Client: The site on endoribonuclease YbeY mixes acidic side chains and arginines with aromatic and aliphatic patches and exposed loop backbone. How does a small helical binder satisfy all of that at once?

The target sequence is MLSDIGSFSVSLKPMTLSTTSRLRRFPIRTTTASMTPTIELDDACSDRWTPDHKFCHRIVEVACRVAGLHNDVTISLRFVDAWESLALNKRYREKSTATNVLSFPIGWPELVRDTMRSEPLGDIVICPIVVEAEAKEQMKNLEDHWSHMLVHGFYHLIGYDHITESESATMEALEVECLKKLGISNPYLIV

The starting minibinder, 65 residues long, is MSKEEILERIETIKDIIEVQEEKYEELLKQGGDSEKYKKQVKQLERFIARHRRYLEFYEELLRLQ

Consultant: Its first helix lies against the target's W83 to Y92 stretch and F104, while its second crosses the charged E40, R78 and D123. Both reach the target's loop around I106. Every structure and outcome here is computed, with nothing measured. Each candidate is compared with the baseline, the best design so far.

Client: What does R9Q do? The binder's R9 hydrogen-bonds to the backbone of target P105 and I106 and rests against I106.

Consultant: It comes out far ahead in the prediction and becomes the baseline. Q9 keeps the P105 bond and the I106 contact, and binder L61 now meets target P109. A shorter, neutral side chain may sit more comfortably against this uncharged loop.

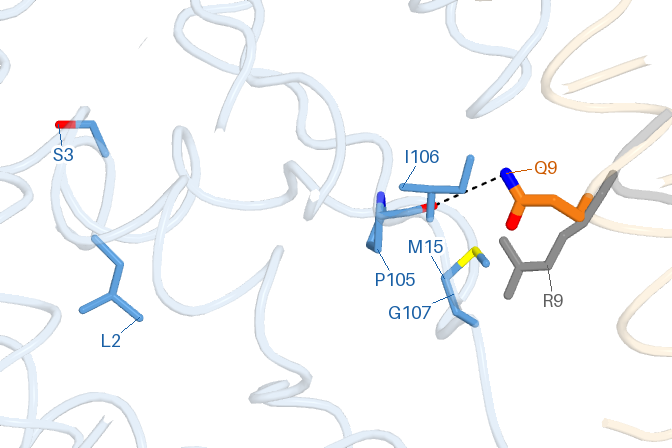
R9Q near target P105, I106 and G107, with the old side chain gray, the new one orange and target residues blue. Dashes in these pictures mark polar contacts in a single prediction; only those that persist from model to model count as bonds in the text.

Client: And Y58W? The tyrosine touches target I106 and hydrogen-bonds to the backbone of G107.

Consultant: The prediction puts it about level, so Y58 stays. Tryptophan lies against G107 and P109, but the hydrogen bond goes, as does binder L61's contact with P109. The gains and losses plausibly cancel.

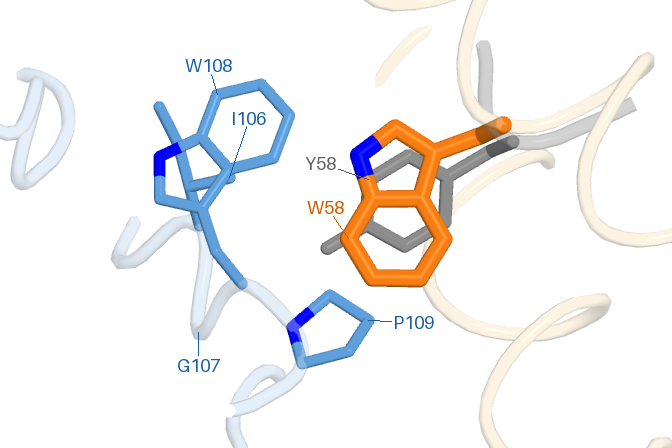
Y58W beside target I106, G107, W108 and P109.

Client: The binder's E5 has no lasting contact with the target. How does E5R fare?

Consultant: It comes out behind. R5 finds no stable partner either. Binder Q9 and Y58 gain bonds to the backbone of target I106, while Y58 and L61 lose some packing. These contacts offer no clear explanation.

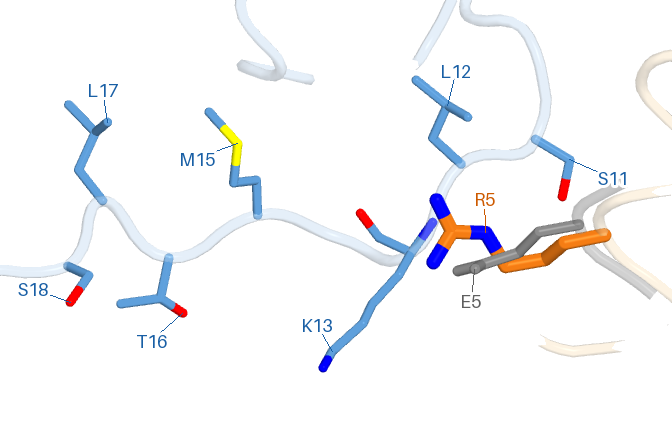
E5R with the target stretch from S11 to S18.

Client: Consider T12E+D15E+K23R+Y58V. T12 touches target Y92, D15 touches R91, K23 pairs with D81 and leans on W83, and Y58 holds the I106–G107 loop.

Consultant: This candidate falls far behind, and the prediction cannot place it reliably on the target. With no trustworthy new contacts to read, no single substitution can be blamed.

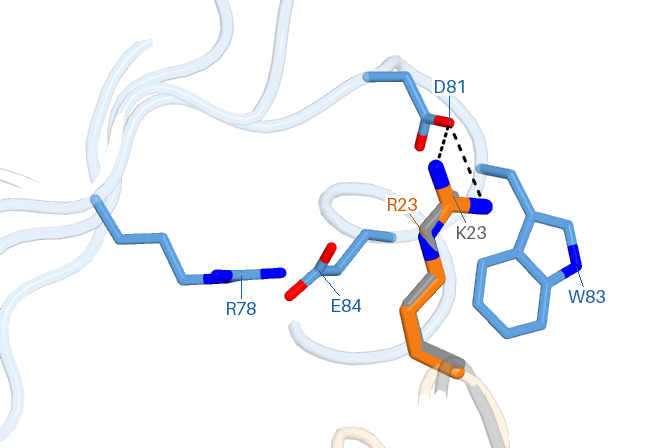
K23R near target R78, D81, W83 and E84.

Client: What about T12H+I16M+L44M+R50N? T12 meets target Y92, I16 meets F104, and L44 grazes R78. R50 forms salt bridges with E40 and D123 and a hydrogen bond with S76.

Consultant: Far behind in the prediction. H12 moves to F104, M16 reaches Y92, F104 and D123, and M44 only brushes D42. N50 hardly reaches E40. Removing a positive charge from that acidic patch is a likely cost, though it is not tested alone.

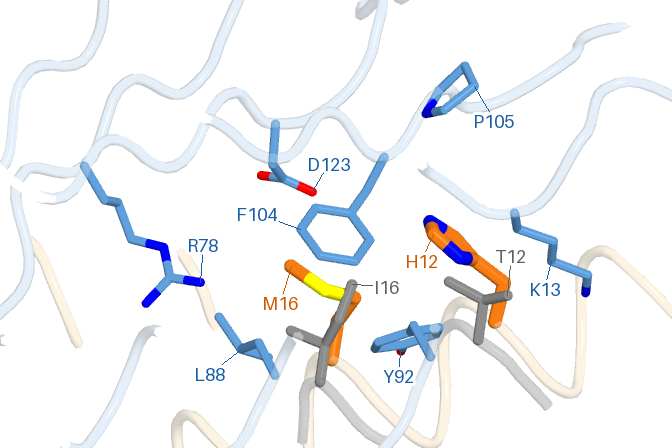
T12H and I16M among target Y92, F104, P105 and D123.

Client: How about Q9G+T12Y+Q40I+Q43D? Q9 grips the target's P105–I106 loop and T12 touches Y92. Q40 skims D43 and A44, while Q43 contacts D42 and bonds to the backbone of L41.

Consultant: The prediction leaves it far behind. Y12 engages Y92 and F104, and I40 meets A44, but G9 lets go of the loop. The binder's new D43 also sits near the target's D42, like charge against like. Either drawback could outweigh the added packing.

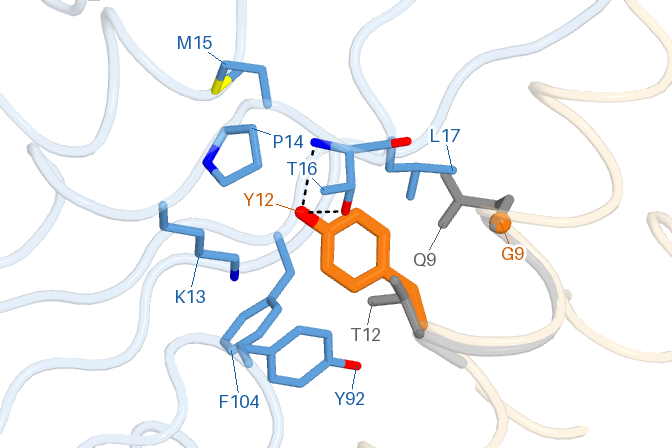
T12Y and Q9G with target K13 to L17, Y92 and F104.

Client: The binder's V19 nestles against target A87, L88 and R91. What happens with V19W?

Consultant: It comes out far behind. Tryptophan keeps those neighbors and adds Y92, but the binder shifts. Despite new salt bridges elsewhere, Q9 loses its bond to target P105 and T12 leaves Y92. The ring is probably too bulky for the space that valine fills.

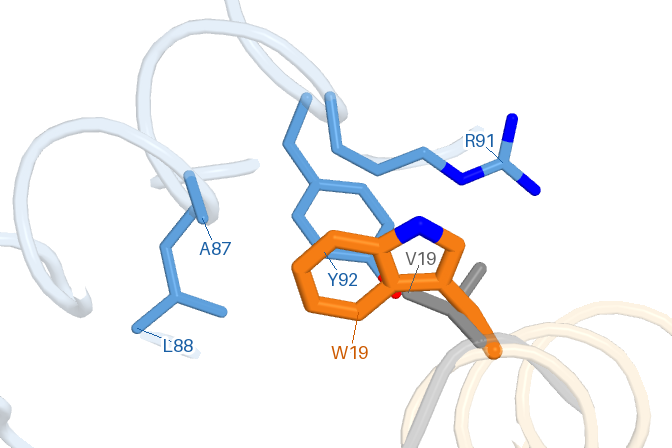
V19W against target A87, L88, R91 and Y92, with the old binder laid onto the new pose.

Client: And D15L? The aspartate lies against target R91.

Consultant: That comes out ahead in the prediction and joins R9Q in the baseline. L15 touches both R91 and Y92. D15 forms no salt bridge in the previous baseline, so a leucine against the arginine's hydrocarbon stem and the tyrosine ring likely makes better use of the spot.

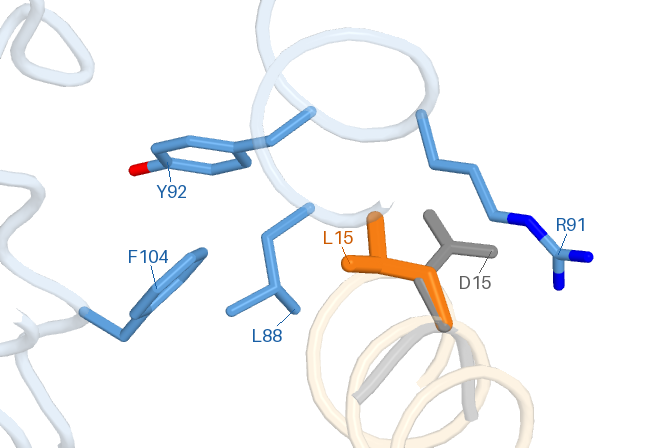
D15L beside target L88, R91, Y92 and F104.

Client: Take E22A+E26P+F47M+F57Y. E22 touches target W83 and pairs with R91, and E26 has no regular partner. F47 covers R78 and D123, and F57 meets W108, P109 and V112.

Consultant: This one lands far behind. Y57 keeps the same neighbors, but A22 gives up the salt bridge, M47 trades D123 for D42, and binder Q20 loses its hydrogen bonds. P26 makes no lasting contact and may distort the first helix, since proline cannot donate a backbone hydrogen bond. The causes cannot be separated.

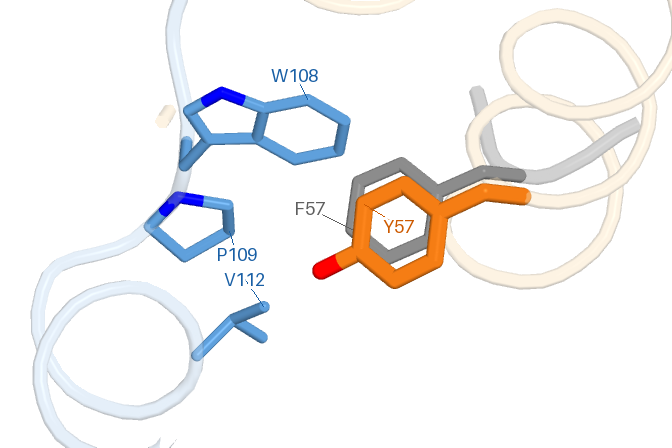
F57Y against target W108, P109 and V112.

Client: What of E8T+Q9S+F57M+Y58L? E8 has no settled contact. Q9 holds target P105 and I106, F57 covers W108, P109 and V112, and Y58 meets I106 and G107.

Consultant: It comes out behind in the prediction. T8 stays unengaged, S9 bonds to the G107 backbone, and M57 and L58 each touch only W108. Losing the aromatic rings may leave the loop less well covered, although binder Q20 also loses its hydrogen bonds.

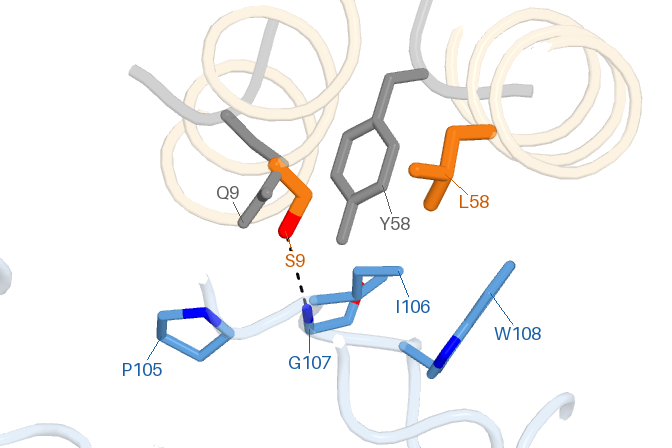
Q9S and Y58L along target P105, I106, G107 and W108.

Client: The binder's K36 rests on target S46. Does K36E matter?

Consultant: The prediction is essentially unchanged, and the baseline stands. E36 only skims target D43, A44 and S46. Tolerance of a charge reversal suggests a peripheral position.

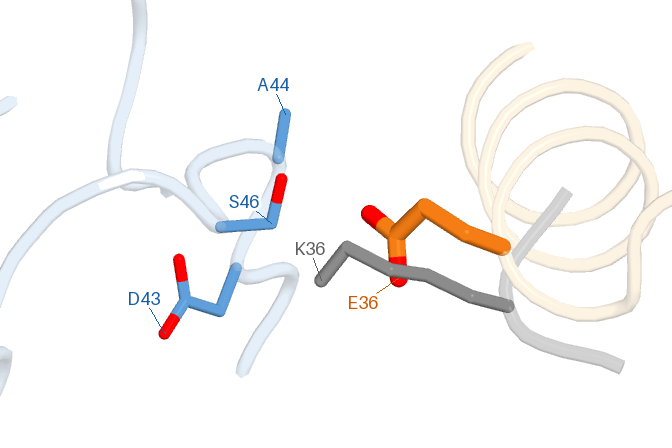
K36E near target D43, A44 and S46.

Client: How does L15Y compare? The leucine sits against target R91 and Y92.

Consultant: Tyrosine comes out behind. It keeps R91 and bonds to the A87 backbone but loses Y92. Binder E18 and E22 lose their salt bridges to R91, while E11 gains one. The larger ring seems to disturb the arrangement around that arginine.

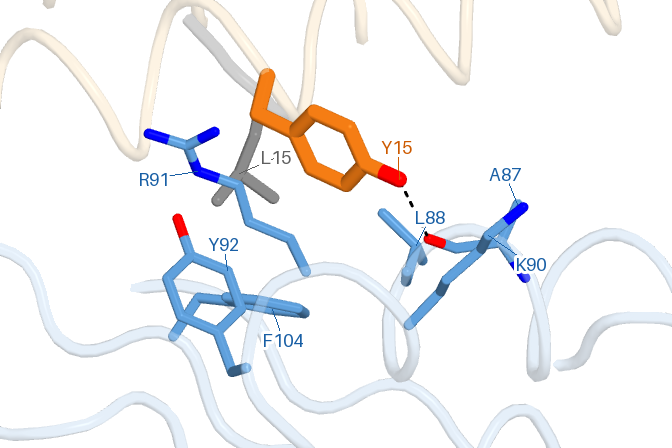
L15Y among target A87, L88, K90, R91, Y92 and F104.

Client: Consider E5L+Q20E+K23A+Y58H. E5 grazes target S18, Q20 hydrogen-bonds to R78 and E84, K23 engages D81 and W83, and Y58 contacts I106 and G107.

Consultant: It finishes far behind, with no dependable binding arrangement predicted. Adding an acid near target E84 while removing the lysine beside D81 could be electrostatically costly, but that is an inference from the baseline's contacts.

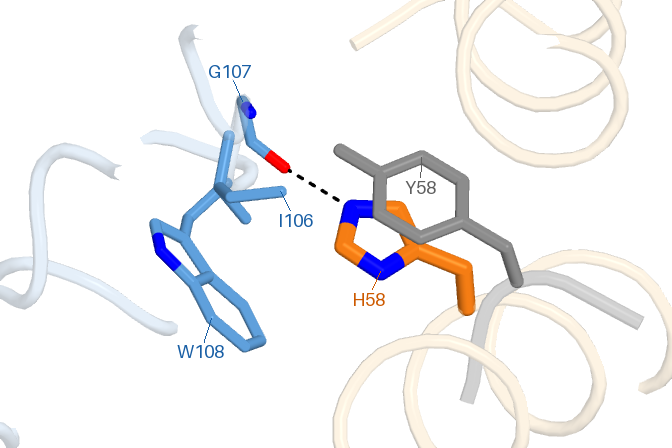
Y58H beside target I106, G107 and W108.

Client: And K36N, again replacing the lysine on target S46?

Consultant: It is neither ahead nor behind, so the baseline holds. N36 makes only glancing contact with S46, which fits the view that this position contributes little.

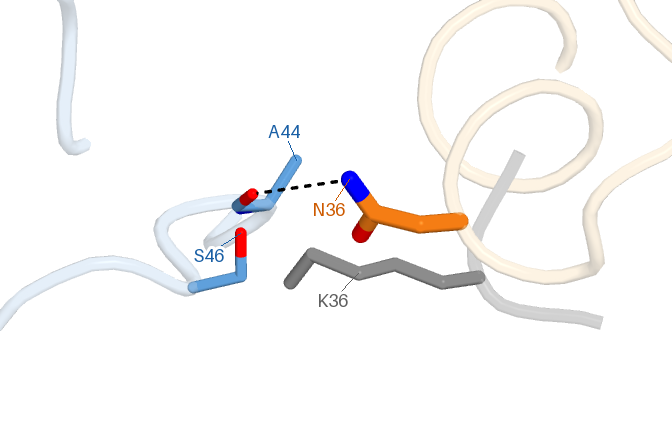
K36N near target A44 and S46.

Client: What about I13F+Q20H+K36E+Y58W? I13 has no consistent contact, Q20 bonds to target R78 and E84, K36 touches S46, and Y58 meets I106 and G107.

Consultant: The combination comes out ahead in the prediction and becomes the baseline. F13 reaches I106, H20 keeps the E84 bond and lies against E84 and L88, and E36 stays on S46. W58 spreads from I106 to P109, though binder R50 loses its salt bridge to target D123. Broader nonpolar contact may explain the gain. K36E and Y58W are each level alone, which points toward F13, H20 or a joint effect without settling the credit.

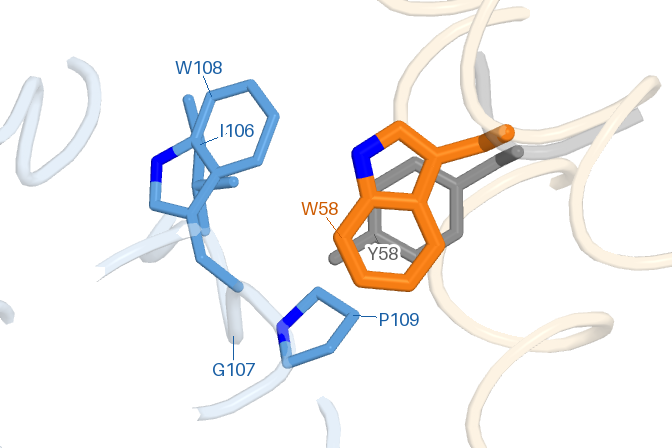
Y58W against target I106, G107, W108 and P109.

Client: Which design is best overall?

Consultant: That one, carrying R9Q+I13F+D15L+Q20H+K36E+Y58W. It comes out far ahead of the start, with a confidently predicted interface.

Its sequence is MSKEEILEQIETFKLIIEVHEEKYEELLKQGGDSEEYKKQVKQLERFIARHRRYLEFWEELLRLQ

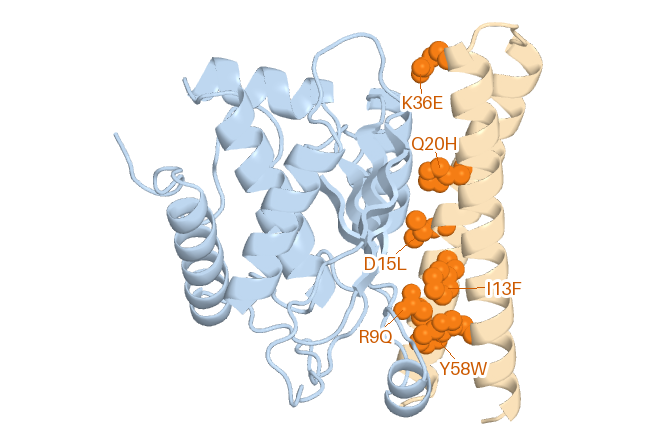
The whole final complex, with the target pale blue, the binder pale orange and side chains that differ from the start as orange spheres.

Client: So what does this target want from a binder?

Consultant: The predictions favor glutamine over arginine at binder position 9, bonding to the target's loop backbone, and leucine at 15, against target R91 and Y92. They favor compact valine over tryptophan at 19. Those preferences rest on single substitutions.

The rest is less certain, coming largely from combinations and modelled contacts. The best design covers the target's I106–P109 loop with aromatic rings at binder positions 13, 54, 57 and 58, and meets target F104 with T12 and I16. Binder F47 lies over target R78 and D123. Its polar groups complement the target's charges: binder E18 faces R91, H20 and K23 face the D81–E84 patch, R50 pairs with E40, and H51 bonds to D123. Binder position 36 tolerates positive, negative or neutral polar side chains.

The predictions disfavor bulky rings at binder positions 15 and 19, and arginine at 5. More tentatively, they argue against acids facing target D42 or E84, proline in the first helix, and removing the positive charge at binder positions 23 or 50.